Mutating a minibinder against 6,7-dimethyl-8-ribityllumazine synthase

A serine near the end of a helix marks this site on 6,7-dimethyl-8-ribityllumazine synthase from the Patescibacteria group. Its hydroxyl lies beside a nonpolar alanine and isoleucine patch, with a run of lysines just beyond. All structures and outcomes here are model predictions, and none is an experimental measurement.

Target sequence: MNEDFLKTKIAIVQALYNEELTENLTLKCVAGLISYGLKKKQIAIFKVPGALEVPLFCQHLAKKKKYDALIALGVVIKGETHHFEVVTSESARGCMNVSLAYHIPIIYEIIPAYTLKTAQARAGQNNHNKGIEAARAALFMISALRS

Starting binder, 81 residues: SPYYNQEDDSDSPEDDLQDDIDNLIILIMEFISLVKEATPEGQKEGIEFLKKLAELAGKLPIEELLKMARVEIQKARAAQQ

Backbone model:
Amino acid sequence: MNEDFLKTKIAIVQALYNEELTENLTLKCVAGLISYGLKKKQIAIFKVPGALEVPLFCQHLAKKKKYDALIALGVVIKGETHHFEVVTSESARGCMNVSLAYHIPIIYEIIPAYTLKTAQARAGQNNHNKGIEAARAALFMISALRS
Amino acid sequence: SPYYNQEDDSDSPEDDLQDDIDNLIILIMEFISLVKEATPEGQKEGIEFLKKLAELAGKLPIEELLKMARVEIQKARAAQQ
């Protein structure tokens, strides 16, 4: 285990819209974190209805001063969401505002996809799943902010 | 509630061992997933690692098995990038 992460606590905030895909993201993110040296007990998972609820819940968690990073996971598909551009831009902006306001990394992987096929490529049961990269990015930022 | 919050608050020696077993299973499943997408040569190497890990089970502490799995996963990821 990397000694830098022995006491690290990470929270995943998972949007439930397109749940089959977002569950894949979360499972790969957990596997990624554990493969980089964390243990399952260091990882908390919170579920919210959709991408627009993610920033507020991230703020809720940031106020607790309990987590070293947050990871926002979700999938938004244009054909299934009439307000695709608003949902994707406001969830990203909201997470950025919380991250800066509370000085906490929030790794944003709410995937905007134009088609189900594109979403499946990025959030499927495969090794190109963005959950792995999200895990690596979270640990990088935790280490970077400690230096 | 569909918004159920999950935190692991167990902290006993038996829970620690079960946690390590759970973590090892997760790493083995991730490694198998990487092996399935590897070249035929990478698949042969992956099977050899799994045999080695099984042979060392019961001979090494579970923490050492975890370290071995983590190293092999990072090697497999690097080979596929």

Binder helix 1 lays I26 and L27 across the target's A31, I34 and S35, and pairs acidic side chains with the target's K28, K39 and K41. Helix 3 surrounds target S35 with R70, I73, Q74 and R77. Every mutation is in the binder, and each trial is compared with the working design, the best one so far.

Trial 1 is L27V + L34F, and the modelled interface deteriorates sharply. In helix 1, V27 still meets target I34 and S35, and F34 still rests on target N127. However, binder N23 and E37 lose their hydrogen bonds to the target backbone. The shorter valine or the bulkier ring may alter how the helix sits.

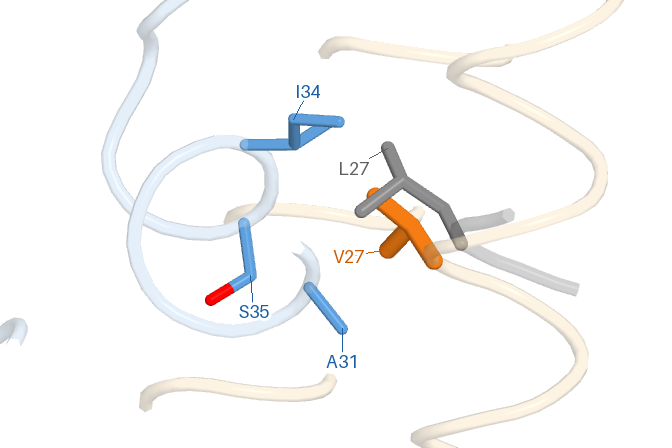
L27V beside target A31, I34 and S35, with the old side chain gray, the new one orange and target residues blue. Each close-up shows one of several predicted models, with close polar atoms joined by dashes; some don't hold up in repeat predictions, and the text doesn't count them.

Trial 2, D11E + E30N, has a strongly negative predicted effect. Loop residue D11 only grazed target K41, whereas E30 formed a salt bridge with target K28 and lay against A31. The variant has no reliable pose. Losing that charge pair is a plausible cause, though the mutations are not separated.

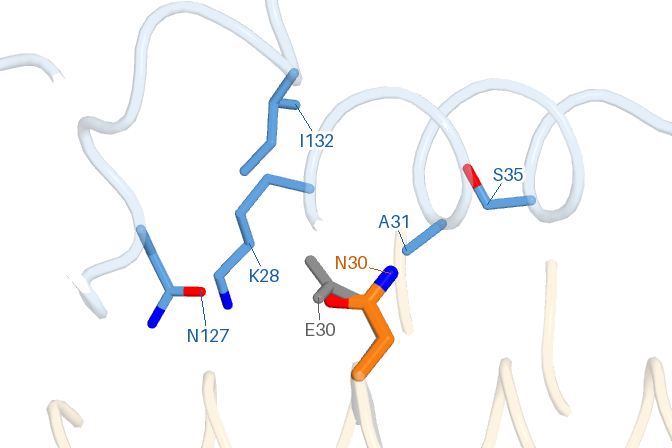
E30N with target K28, A31 and N127.

In trial 3, Q74H is predicted to bind more weakly. Histidine keeps the glutamine's hydrogen bond to the backbone of target S35 and its contact with Y36, but loses the bond to the serine's side chain. A rigid ring may fit these polar groups less well than a flexible amide.

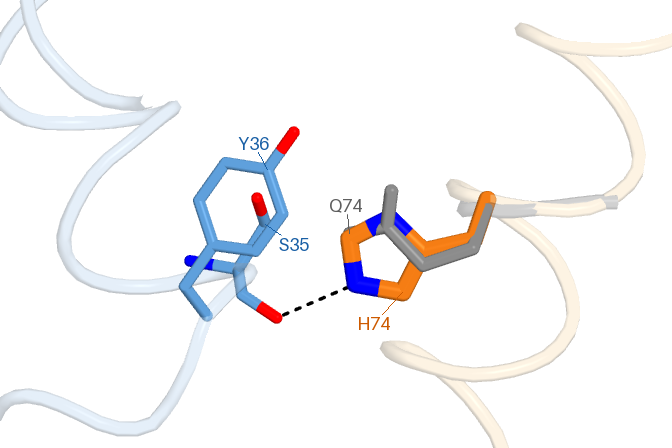
Q74H next to target S35 and Y36.

Trial 4 makes S1N + S10D, and the modelled interface improves. Neither loop serine had a steady contact. Now N1 just brushes target K40, D10 remains free, and binder N5 and D8 let go of target F46 and K41. Extra negative charge might suit the lysine-rich site, but the contacts do not explain the gain. Both mutations enter the working design.

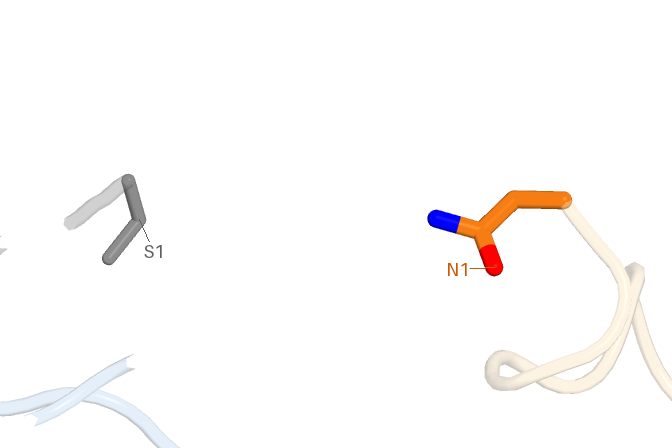
S1N, with the old binder laid onto the new pose and no target residue near enough to draw.

With N23H + R77M in trial 5, predicted affinity is much lower. H23 preserves the asparagine's contacts with target I34 and K39 and its bond to the K40 backbone. Methionine cannot replace R77's hydrogen bond to target S35, and hardly reaches I132, where the arginine rested. Binder D16 and D20 also lose their salt bridges. Either mutation could be responsible.

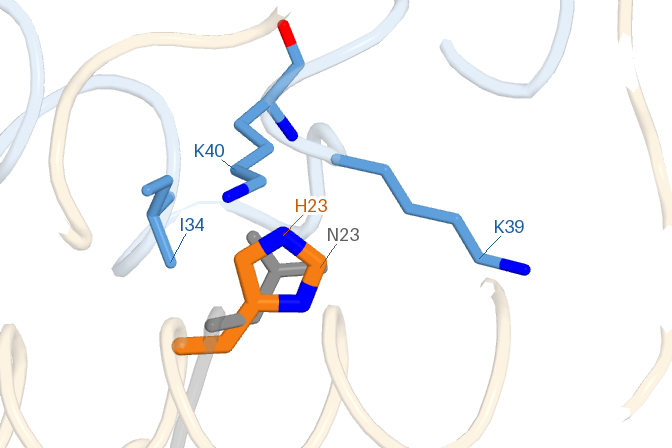
N23H among target I34, K39 and K40.

Trial 6, D22Y + R77H, is predicted to bind far more weakly. Y22 still leans on target K40 but lacks the charge for the salt bridge that D22 makes in the working design. H77, shorter than arginine, loses the bond to target S35 and only skims I132. Each mutation gives up a polar interaction, so both may contribute.

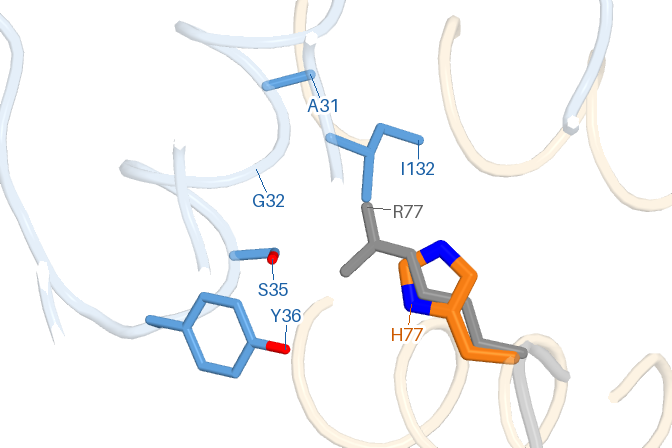
R77H near target S35, Y36 and I132.

Trial 7 combines I26A + E30G, and the modelled interface deteriorates badly. I26 covered target A31 and I34, while E30 paired with K28. With both side chains cut back, no dependable pose emerges. Lost nonpolar surface, lost charge and glycine's tendency to loosen a helix are all possible reasons.

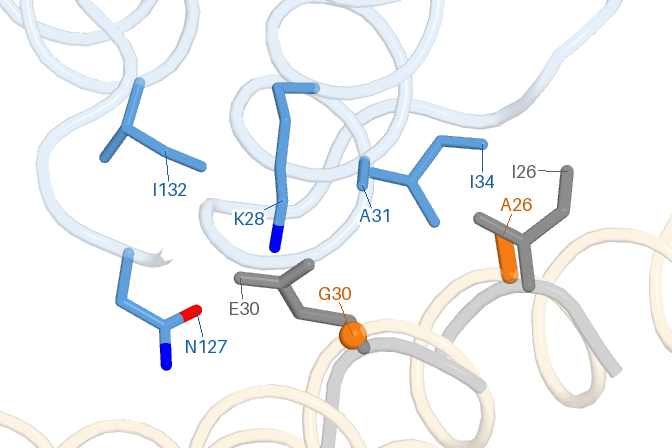
I26A + E30G laid onto the earlier design's pose, with target K28, A31 and I34.

For trial 8, D16E + S33P, the predicted effect is strongly negative. E16 retains the salt bridge to target K41. S33 hydrogen-bonded to target K28 and N127, but P33 has only glancing contact with K28 and Q125. Proline lacks both the hydroxyl and a backbone NH and can bend a helix, making it the likelier cause.

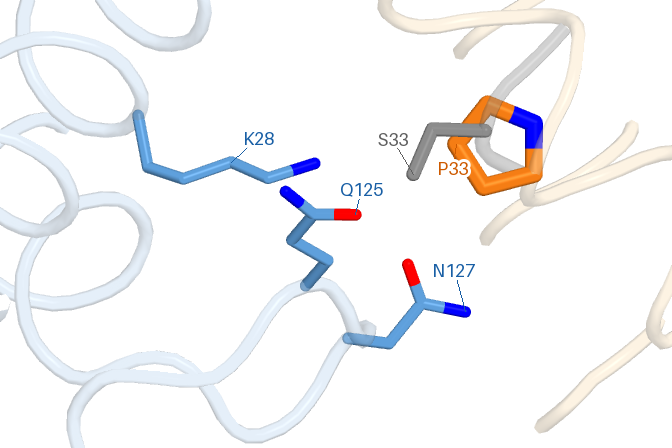
S33P with target K28, Q125 and N127.

E55D, in trial 9, leaves predicted affinity about the same. This helix 2 position has no steady contact with the target as either acid, so its length probably matters little. The working design keeps E55.

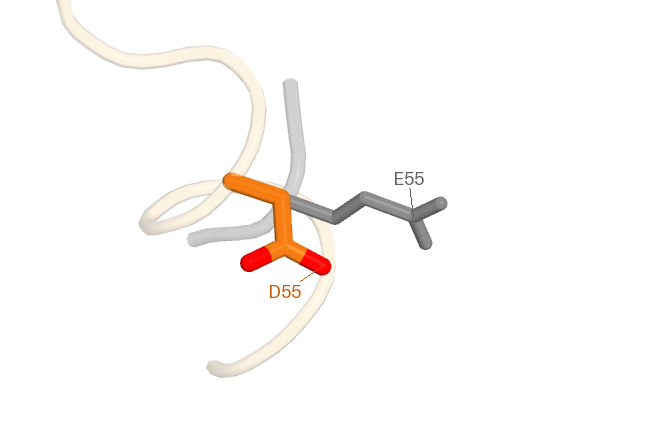
E55D, with no target residue close enough to draw.

Trial 10 is E30D + R70I, and predicted affinity is far lower. D30 still pairs with target K28 and touches A31. R70 donated hydrogen bonds to the backbone of target I34 and L38, where the helix turns into a loop. Isoleucine's side chain cannot do so and meets only S35, and the pose shifts. This points toward the lost arginine, although the shorter acid may share the cost.

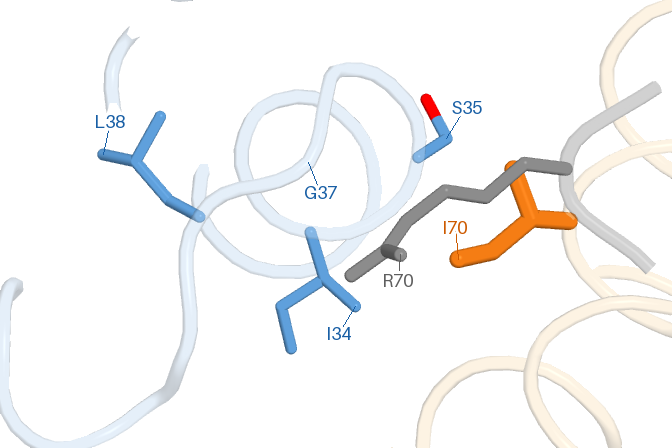
R70I facing target I34, S35, G37 and L38.

In trial 11, N23T + E30K, the modelled interface deteriorates severely. N23 sat against target I34 and K39 and bonded to the K40 backbone, while E30 paired with K28. No convincing pose remains. Placing a lysine opposite target K28 could turn attraction into repulsion, and the threonine's share is unknown.

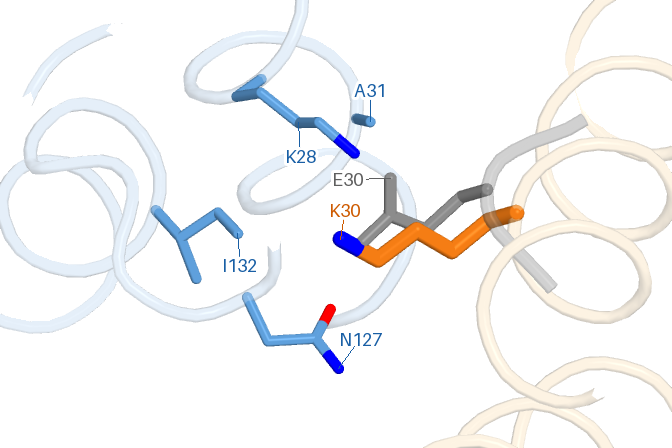
E30K with target K28, A31 and N127.

Trial 12, D11A, has essentially no predicted effect. In the working design D11 forms a salt bridge with target K41, and alanine makes no steady contact. The pair appears dispensable, perhaps because binder D16 serves the same lysine. The mutation is not kept.

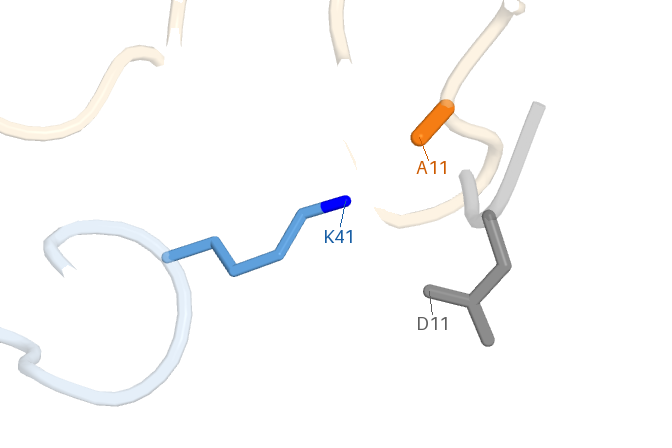
D11A near target K41, with the old binder laid onto the new pose.

Trial 13, N23S, is predicted to bind more tightly. Serine keeps the contact with target I34 and the hydrogen bond to the K40 backbone, while giving up K39. Binder D19 gains a bond to the backbone of target K41, D20 settles against K39, and D11 loses its salt bridge. The smaller side chain may let helix 1 fit the lysine stretch more snugly. N23S joins the working design.

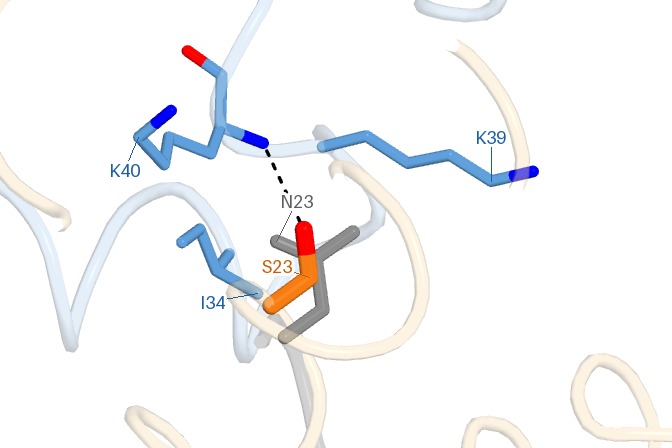
N23S beside target I34, K39 and K40.

With L27T in trial 14, predicted affinity is much lower. Leucine lay against target I34 and S35, whereas threonine scarcely reaches I34. This single mutation suggests that the position needs leucine's nonpolar bulk. The earlier valine, also short and branched, fits that reading, though it kept both contacts and came with another mutation.

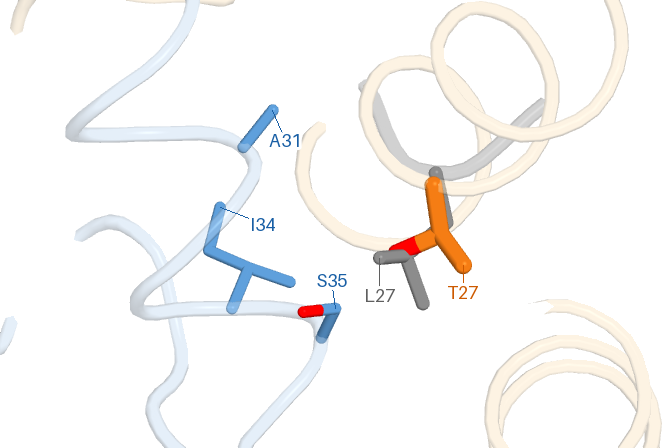
L27T opposite target A31, I34 and S35.

Trial 15 makes P2L, and the modelled interface neither improves nor deteriorates appreciably. A faint touch on target K40 becomes a faint touch on K47. The loop's tip seems to find no useful site for leucine, and P2 stays.

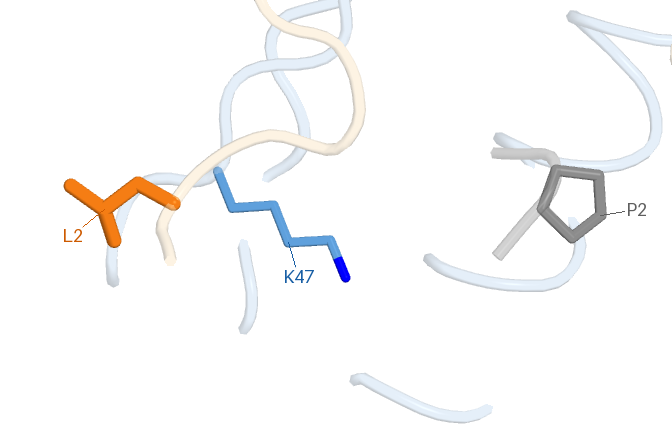
P2L near target K47, with the old binder laid onto the new pose.

Trial 16, E63A, is predicted to bind about as tightly as the working design. Helix 3 loses its salt bridge to target K39, and binder D22 loses its pairing with K40. Meanwhile binder D19 picks up contact with K39 and a bond to the K40 backbone, which may compensate. E63 is retained.

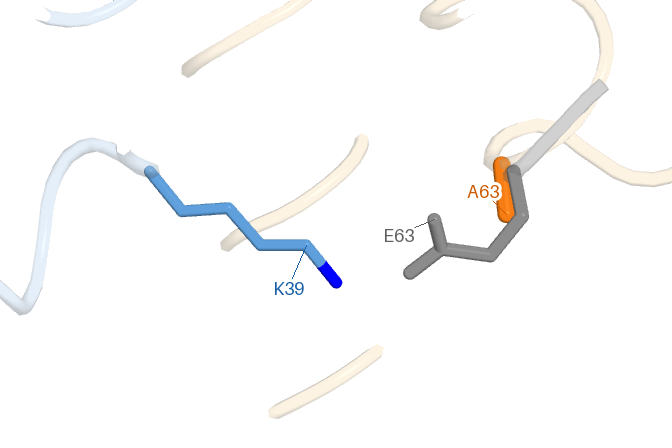
E63A next to target K39.

In trial 17, E37D has a roughly neutral predicted effect. Glutamate rested on target N127 and bonded to both its side chain and backbone. The shorter aspartate holds only the side-chain bond, which seems sufficient at this edge of the site. E37 remains.

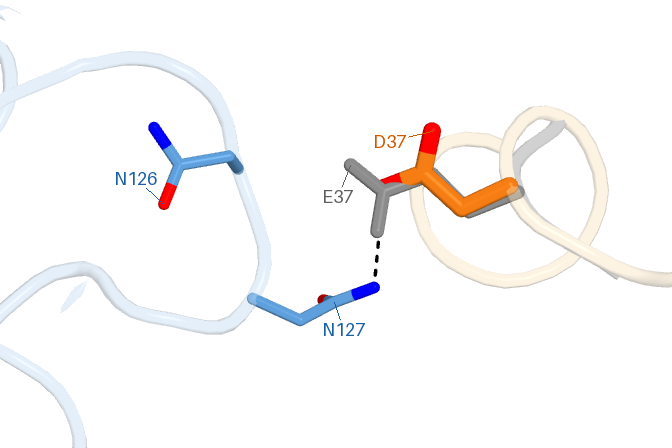
E37D with target N126 and N127.

Y3A, in trial 18, makes little difference to predicted affinity. In the working design the tyrosine only skims the target's L27 and I45. Alanine skims F46 and K47 instead, and binder Q6 comes to rest on I45. The ring apparently contributes little, and the working design is unchanged.

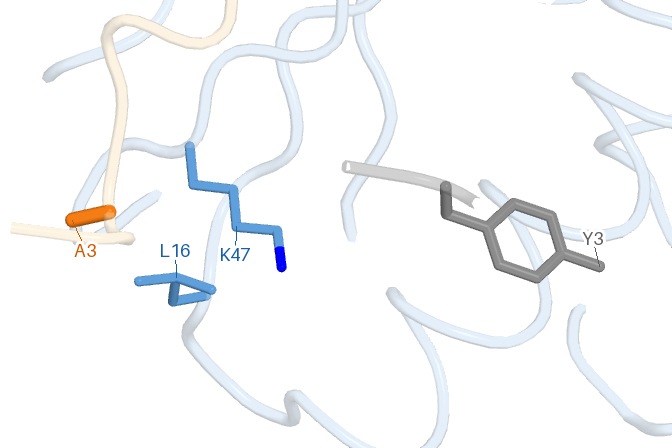
Y3A with target L16 and K47, the old binder laid onto the new pose.

Trial 19 is D19A + R77P, and the modelled interface deteriorates greatly. D19 lay along target K40 and K41 and bonded to the K41 backbone, while alanine hardly meets either. P77 loses the bond to target S35, and binder I73 and Q74 lose their respective packing against S35 and Y36. Proline may distort helix 3, but its effect cannot be separated from that of D19A.

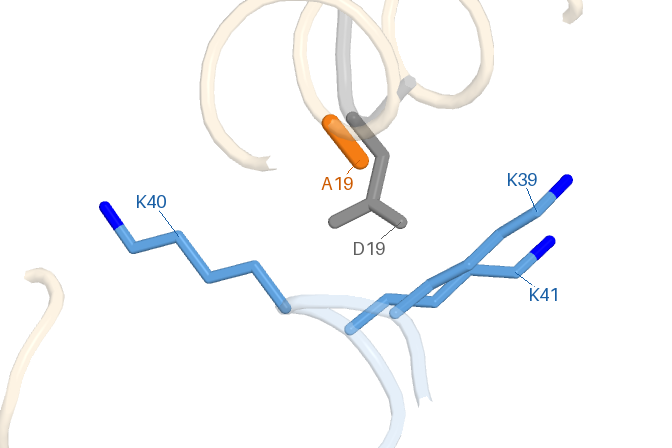
D19A beside target K39, K40 and K41.

The best design overall carries S1N + S10D + N23S. It is predicted to bind far more tightly than the starting binder, with a confidently modelled interface.

Final sequence: NPYYNQEDDDDSPEDDLQDDIDSLIILIMEFISLVKEATPEGQKEGIEFLKKLAELAGKLPIEELLKMARVEIQKARAAQQ

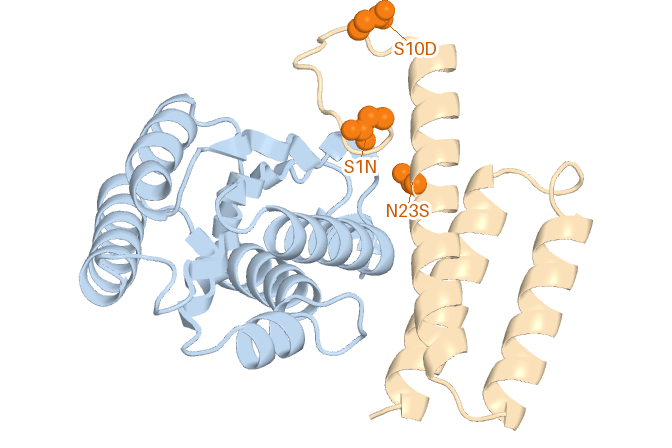
The final complex, with the target pale blue, the binder pale orange and side chains that differ from the start as orange spheres.

Against this target, the predictions favor nonpolar cover for A31 and I34, ringed by polar partners. Single mutations give the clearest guidance on the binder: leucine over threonine at 27, a small serine over asparagine at 23 beside the target's K40 backbone, and glutamine over histidine at 74 beside target S35.

Paired mutations suggest, less firmly, keeping isoleucine at binder position 26, glutamate at 30 for target K28, and serine at 33. They also support long hydrogen-bond donors in helix 3, with R70 reaching the backbone of target I34 and L38, and R77 reaching S35. The binder's acidic D16, D19, D20 and D22 line the target's K39 to K41, although the outlying salt bridges from D11 and E63 can each be spared. Binder positions 2, 3, 37 and 55 tolerate the substitutions tried. The predictions favor avoiding short side chains over the nonpolar patch, positive charge opposite target K28, and proline or glycine within the contacting helices.